Client: The site we are aiming at centres on a phenylalanine, a large greasy ring on one of the target's helices. The target is a bacterial signal transduction protein, and a three-helix minibinder is already modelled against it.
Target sequence: MKVSEIMIRDVCTVMPQDSIKKVTAILCTNRITGVPVVNEDKELLGIISEKDILQAMYPKYAELYNAPLSNIDFEELEGQYKNVTALKIESLMVKNVITATPDTPILKVASLMILKNIRRVPIVDGKKLVGIISQGLIHQAIFKRELGI
Starting binder: GEEELIKEALKILKKMMEISLKIAELAKETAKEDFDEKELDKAIKEYEKKLEKFFPKNEKYFEEMAEEGAKKGKTLEEIWDEYWDFFEENFFGN

Structure prediction before any mutation:
């Protein structure tokens, strides 16, 4: 069974000029933890995840927990938070994205996901994003085949 | 009746675990020449351990889905859909 037989073709995407605030809203609304970043021609440029966004904010939260309240400049922390949420995702996205092709066997993609501890793999034809596949989709397809459901 | 449906639903739950473990082993065999064998084997074993912990830990909840589904007149397919939704949300996190 190949990726093209089970992949999602209508992929939720964002563009590199989108703000972190916009991307966070998209992730929440669609209940997903990461989304491919594409250009106007649907070419894959990267991926942005909740983890990437949280890591950009991590030093600010660590300062809050580890410092006495009298030493915390809450106005500076608020300003830094606003600055991070206004950043473009281009500055935070992962550019070296692990991908597969439509012709890749689904079990090979399952191994890649397990080995790299990733849950979703963008599917490309050349540079163009043509789909997305998940560990859940692979399991579901095999369950339907094996159980006759 | 109701008792036969519950027994079939619990049998399918057992197969769900067994097939999930089979998928992990087949994935390893399919990709064994594509990746470092020791790293792949370690990753697959860790994944299998997660599966083996997940199903027993949630067994009571799966059993309740079967029992309540049967009481409400659900089909086997409807109970399977509930199993799948729970597994997908709580194991894969999609």
């Amino acid at each position: 069974m190949k990726v093209s037989e089970i992949m999602i073709r209508d992929v939720c995407t964002v563009m590199p000029q989108d703000s972190i605030k916009k991307v966070t809203a998209i992730l929440c609304t669609n209940r997903i933890t990461g989304v491919p970043v594409v250009n106007e021609d649907k070419e894959l440029l990267g991926i942005i995840s909740e983890k990437d966004i949280l890591q950009a904010m991590y030093p600010k939260y660590a300062e809050l927990y580890n410092a006495p309240l009298s030493n915390i400049d809450f106005e500076e922390l608020e300003g830094q938070y606003k600055n991070v949420t206004a950043l473009k995702i281009e500055s935070l996205m992962v550019k070296n994205v692990i991908t597969a092709t439509p012709d890749t066997p689904i079990l090979k993609v399952a191994s890649l996901m397990i080995l790299k501890n990733i849950r979703r793999v963008p599917i490309v034809d050349g540079k163009k994003l043509v789909g997305i596949i998940s560990q859940g989709l692979i399991h579901q397809a095999i369950f339907k085949r094996e159980l006759g459901i | 009746g109701e008792e036969e449906l519950i027994k079939e639903a619990l049998k399918i739950l057992k197969k769900m675990m067994e097939i999930s473990l089979k998928i992990a082993e087949l994935a390893k065999e399919t990709a064994k020449e594509d990746f470092d064998e020791k790293e792949l084997d370690k990753a697959i074993k860790e994944y299998e351990k997660k599966l083996e912990k997940f199903f027993p830990k949630n067994e009571k909840y799966f059993e309740e889905m079967a029992e309540e589904g049967a009481k409400k007149g659900k089909t086997l397919e409807e109970i399977w859909d509930e199993y799948w939704d729970f597994f997908e949300e709580n194991f894969f996190g999609n």

Client: What surrounds that ring?

Consultant: It is the target's Phe143. The binder's Met16 and Ile19 from helix 1, and Trp80, Trp84 and Phe87 from helix 3, all pack against it. Further along, the binder's Ala27 sits by the target's Ser111, and its Phe35 and Ala43 cover Leu115. Structures and binding effects alike are computed here, and only experiments could confirm them.

Client: Take K15W/F87W first. In the template, the binder's Lys15 lies along the target's Leu147 and its Phe87 against Phe143. What does the double swap do to the predicted strength of the complex?

Consultant: It is predicted to weaken it greatly, so the template stays. The model no longer settles on a trustworthy arrangement, so there are no new contacts to read. Two bulky tryptophans may be too much for this edge, but the pair cannot show which one matters.

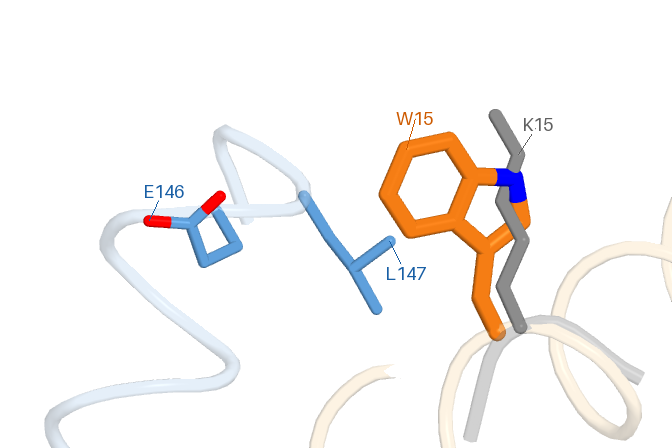
K15W, with the variant laid onto the earlier design's pose, beside the target's Glu146 and Leu147; old side chain gray, new one orange, target residues blue. These views use one predicted model apiece and draw its polar contacts as dashes; only those that persist from model to model count as bonds in the text.

Client: Next, Y47Q on helix 2. The binder's Tyr47 packs on the target's Ile114 and His139 and hydrogen-bonds to His139. If we swap in glutamine, is the binder expected to hold on any differently?

Consultant: Yes, it is predicted to lose hold, and the template is unchanged. Gln47 still packs on Ile114 and finds a hydrogen bond to the target's Gln135, but His139 is given up. Losing the aromatic ring is the likely cost.

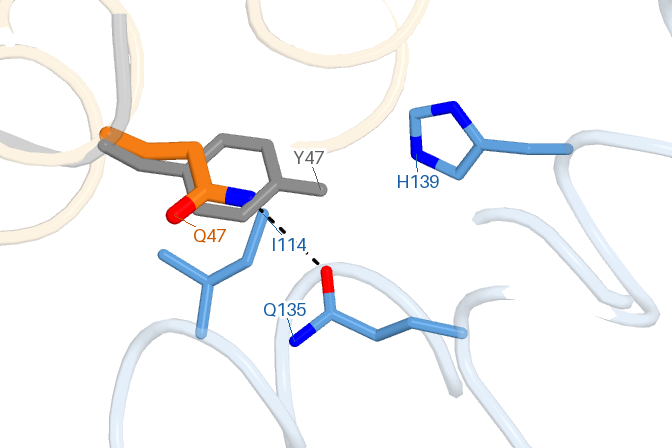
Y47Q beside the target's Ile114, Gln135 and His139.

Client: Then E39N, also on helix 2, where the binder's Glu39 only grazes the target's Leu115. Is this candidate a stronger predicted binder than the template?

Consultant: No, it is predicted to be much weaker, and we keep the template. No dependable pose emerges. So slight a contact doesn't explain so large a drop; perhaps the lost negative charge matters, since the target has a lysine, Lys116, next to Leu115 in sequence.

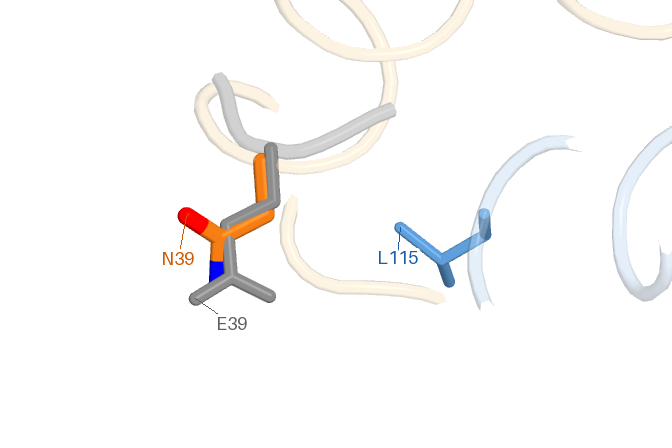
E39N beside the target's Leu115.

Client: On helix 3, the binder's Glu88 has no lasting contact with the target. Could E88N cost the binder some of its predicted grip?

Consultant: No, the grip is predicted to tighten, and E88N becomes the template. Asn88 itself merely brushes the target's Gly136. Elsewhere, the binder's Ile12 now packs on Ile149, and the backbone of its Phe92 hydrogen-bonds to Arg119. Shedding a charge that had no partner may help, though the contacts made by Asn88 hardly account for the gain.

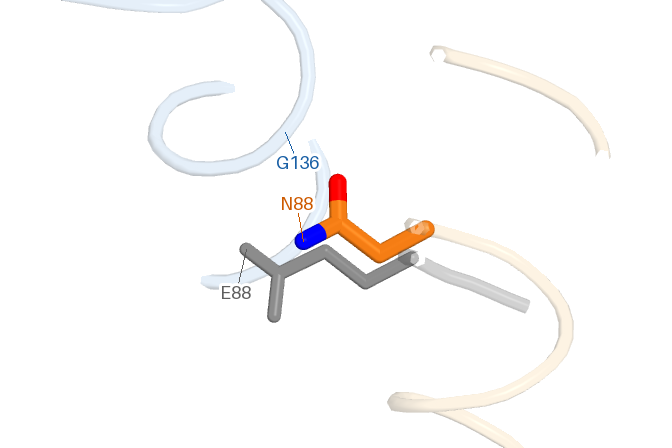
E88N beside the target's Gly136.

Client: Back to helix 1 and M16I. The binder's Met16 packs on Phe143. Should this swap be considered a predicted gain of binding?

Consultant: No, it is predicted to lose binding, so the E88N template stands. Ile16 still reaches Phe143, and the binder gains an Ile23 contact there and a salt bridge from Glu89 to the target's Arg31. It loses Ile12's packing on Ile149. Isoleucine's stiffer, shorter side chain may fit less well, but the contacts leave the result only partly explained.

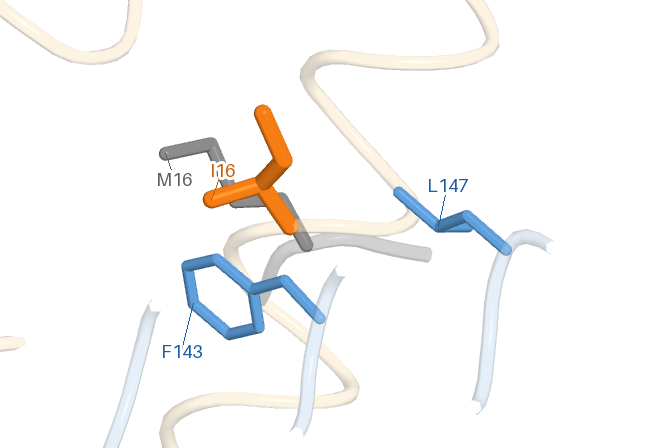
M16I beside the target's Phe143 and Leu147.

Client: Now L40Q/G93D. The binder's Leu40, on helix 2, grazes the target's Ser111 and Leu115, while Gly93, in the tail loop, grazes Thr33 and Arg119. What does the pair do to the predicted strength of the complex?

Consultant: It is predicted to weaken it severely, and nothing carries forward. The pose cannot be relied on. Putting a polar side chain in place of a greasy one near Leu115 is a plausible fault, yet Gly93 changed as well, so neither swap can be blamed alone.

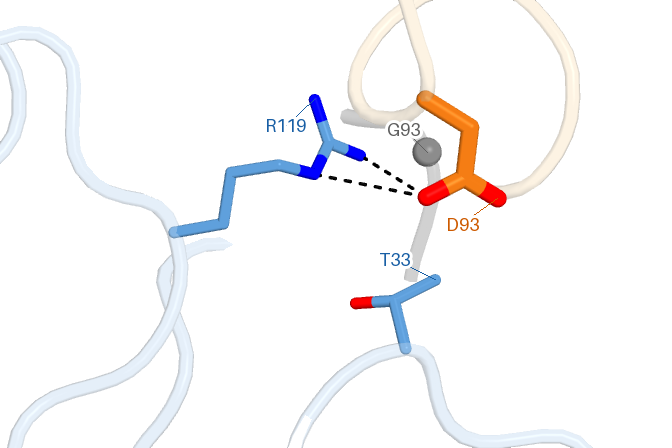
G93D beside the target's Thr33 and Arg119.

Client: A27D, then. The binder's Ala27, on helix 1, packs on the target's Ala110 and Ser111, and its backbone hydrogen-bonds to Ser111. If we swap in aspartate, does the model expect a different hold?

Consultant: Yes, it is predicted to lose hold badly, and the template remains. The modelled interface is no longer well defined. A larger, charged side chain probably suits this close-packed spot poorly.

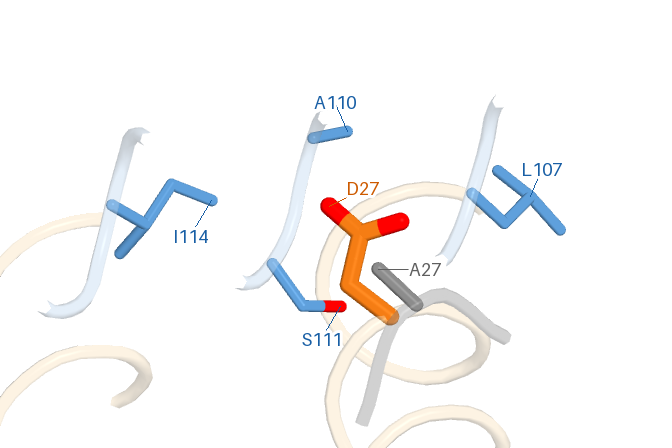
A27D beside the target's Leu107, Ala110, Ser111 and Ile114.

Client: Let's revisit position 47 with Y47R. The binder's Tyr47 still packs on Ile114 and hydrogen-bonds to His139. Is the arginine candidate predicted to be a stronger binder than the template?

Consultant: No, far weaker, and it is set aside. The model offers no arrangement worth reading. As with glutamine, the aromatic ring is gone, and here a positive charge arrives too, which may explain the steeper predicted loss.

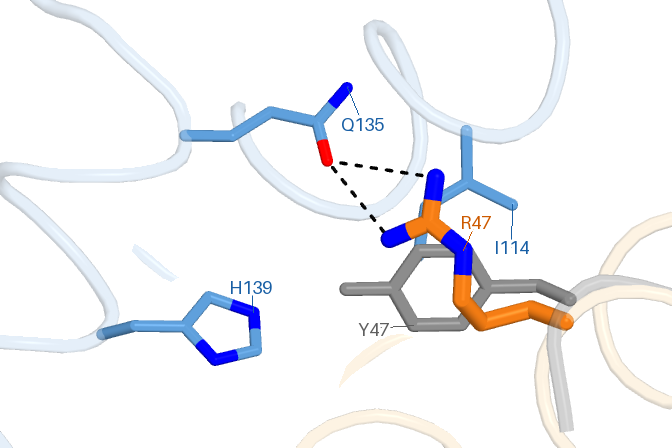
Y47R beside the target's Ile114, Gln135 and His139.

Client: What about W84M on helix 3? The binder's Trp84 spreads over the target's Gly136, His139, Gln140 and Phe143. Could methionine cost some of the predicted grip?

Consultant: No, the grip is predicted to tighten, and W84M joins E88N in the template. Met84 keeps Gln140 and Phe143 but drops Gly136 and His139. The binder's Trp80 picks up Gln140 and Lys144 while leaving Leu147, Phe87 leaves Phe143, and the backbone of Asn94 hydrogen-bonds to the target's Arg120. A slimmer side chain may give its neighbours room to resettle.

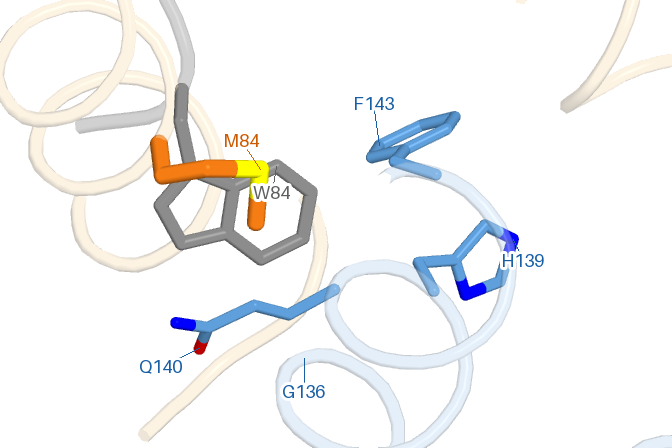
W84M beside the target's Gly136, His139, Gln140 and Phe143.

Client: E89H is next. The binder's Glu89, on helix 3, just touches the target's Arg31. Should it be considered a predicted gain of binding?

Consultant: No, binding is predicted to be neutral, so the template stays as it is. His89 makes no lasting contact. Trp80 returns to Leu147 and Phe87 to Phe143, while Ala27 loses Ala110, Trp80 loses Lys144, and Asn94's side chain loses a hydrogen bond to the backbone of Arg31. These gains and losses may roughly cancel.

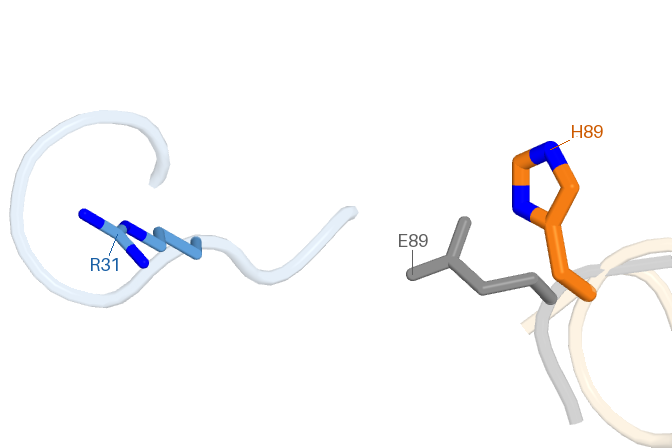
E89H beside the target's Arg31.

Client: Position 39 again, with E39W. The binder's Glu39 still makes only a light touch on Leu115. What does tryptophan do to the predicted strength of the complex?

Consultant: It is predicted to weaken it, and the template holds. Trp39 touches Leu115 no more firmly than glutamate did. The binder's Phe87 regains Phe143, but Ala43 loses Ile114. The added bulk seems to buy nothing, and the negative charge is gone again.

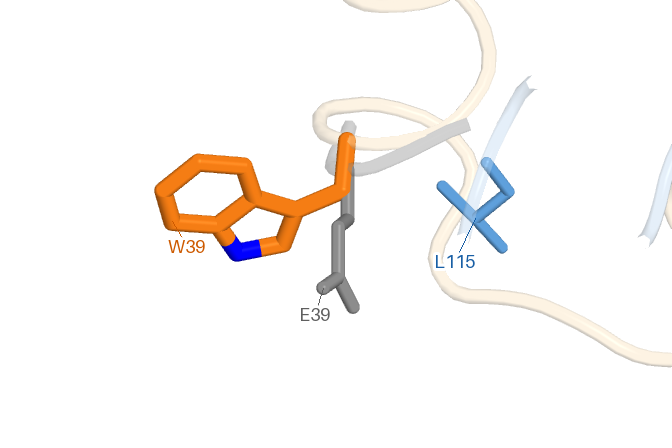
E39W beside the target's Leu115.

Client: And E39D, starting from the same light touch on Leu115? Is the binder expected to hold on any differently?

Consultant: Not really; the predicted hold is about the same, and the template keeps its glutamate. Asp39 touches Leu115 just as lightly. Keeping the negative charge may be why so little changes.

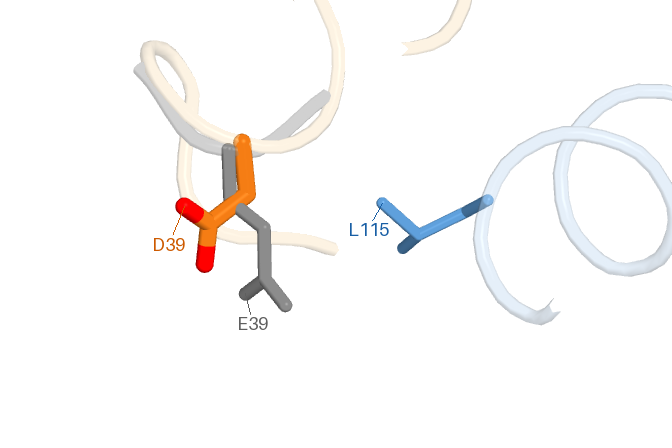
E39D beside the target's Leu115.

Client: Now A31L/F35Y, around the end of helix 1. The binder's Ala31 grazes the target's Ser111, and Phe35, in the loop, packs on Leu112 and Leu115. Is this candidate predicted to be stronger than the template?

Consultant: Yes, stronger, and both swaps carry forward. Leu31 packs on Ser111, Leu112 and Leu115, while Tyr35 keeps both leucines. The binder's Ile23 gains Leu107, and Thr30 trades Leu107 for Ser111. Ala27 loses Ala110, and Asp34 loses its salt bridge with Lys108. The extra greasy surface of Leu31 is the likelier help, though the swaps were never separated.

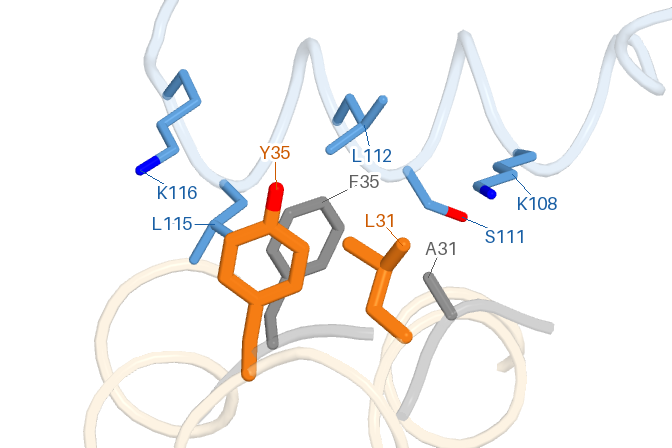
A31L and F35Y beside the target's Lys108, Ser111, Leu112, Leu115 and Lys116.

Client: Then K15E/A27F, both on helix 1. The binder's Lys15 packs on Leu147 and Ala27 on Ser111. Could the pair cost some of the predicted grip?

Consultant: Yes, the grip is predicted to loosen drastically, so the template stands. The model finds no pose it can support. A large ring in alanine's tight spot is one likely problem, and reversing the charge at position 15 may be another; the pair doesn't separate them.

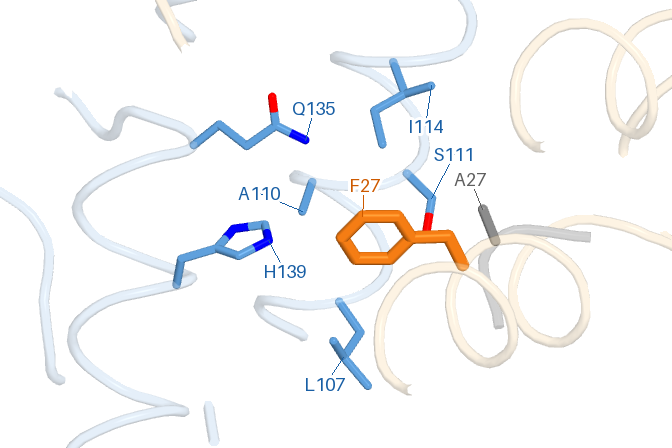
A27F beside the target's Leu107, Ala110, Ser111, Ile114, Gln135 and His139.

Client: One more look at position 39, with E39K. In this template the binder's Glu39 packs properly on Leu115. Should lysine be considered a predicted gain of binding?

Consultant: No, it is predicted to lose binding heavily, and glutamate stays. No credible pose survives. A positive charge near the target's Lys116 would likely be repelled, which agrees with the other results at this position.

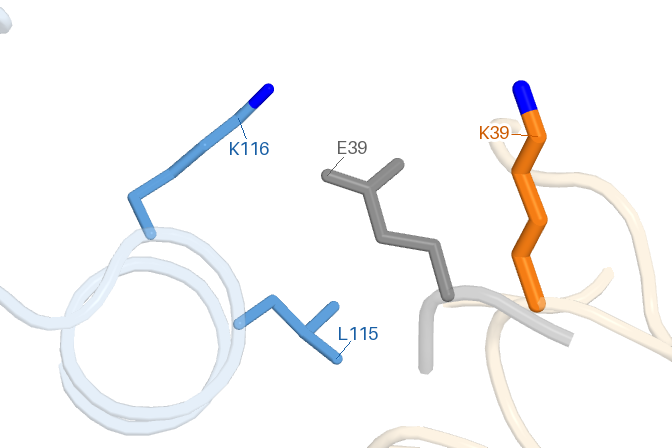
E39K beside the target's Leu115 and Lys116.

Client: What does D34E, on helix 1, do to the predicted strength of the complex? The binder's Asp34 has no lasting contact with the target.

Consultant: Nothing notable is predicted, and the template is kept. Glu34 does form a salt bridge with the target's Lys108. That bond probably adds little at an exposed edge.

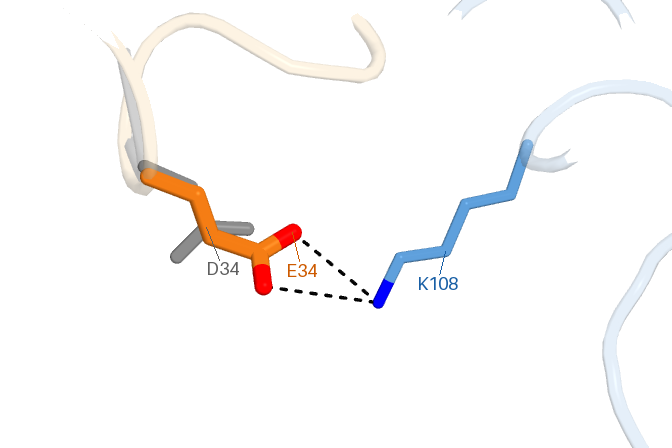
D34E beside the target's Lys108.

Client: So where does the template end up?

Consultant: The overall best carries E88N, W84M and A31L/F35Y, and is predicted to bind far better than the starting design.
Final binder: GEEELIKEALKILKKMMEISLKIAELAKETLKEDYDEKELDKAIKEYEKKLEKFFPKNEKYFEEMAEEGAKKGKTLEEIWDEYMDFFNENFFGN

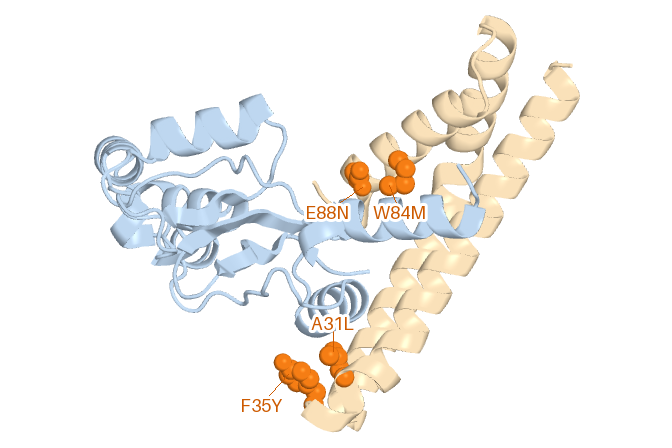
The whole final complex, target pale blue and binder pale orange, with the side chains that differ from the start as orange spheres.

Client: What, then, does this target want from a binder?

Consultant: The predictions favor a greasy core around the target's Phe143, built from the binder's Met16, Ile19, Trp80 and Met84. At 16, methionine is preferred to isoleucine; at 84, methionine to tryptophan. Ile19 and Trp80 were never varied, so their importance is read from contacts alone.

Around the target's Ser111 and Leu115, they favor a small residue at 27, with aspartate clearly disfavored and phenylalanine doubtful because it came with K15E. Leucine at 31 and tyrosine at 35 are favored as a pair. Position 47 wants its tyrosine, not glutamine or, worse, arginine. Position 39 wants a negative charge: aspartate serves as well as glutamate, while asparagine, tryptophan and lysine all look worse.

Asparagine is favored over glutamate at 88, while 34 and 89 tolerate the changes tried. Lys15, Leu40, Phe87 and Gly93 are best left alone for now, since they changed only in pairs that fared badly. Above all, the predictions advise against crowding the tight spots or bringing positive charge close to the target's Lys116.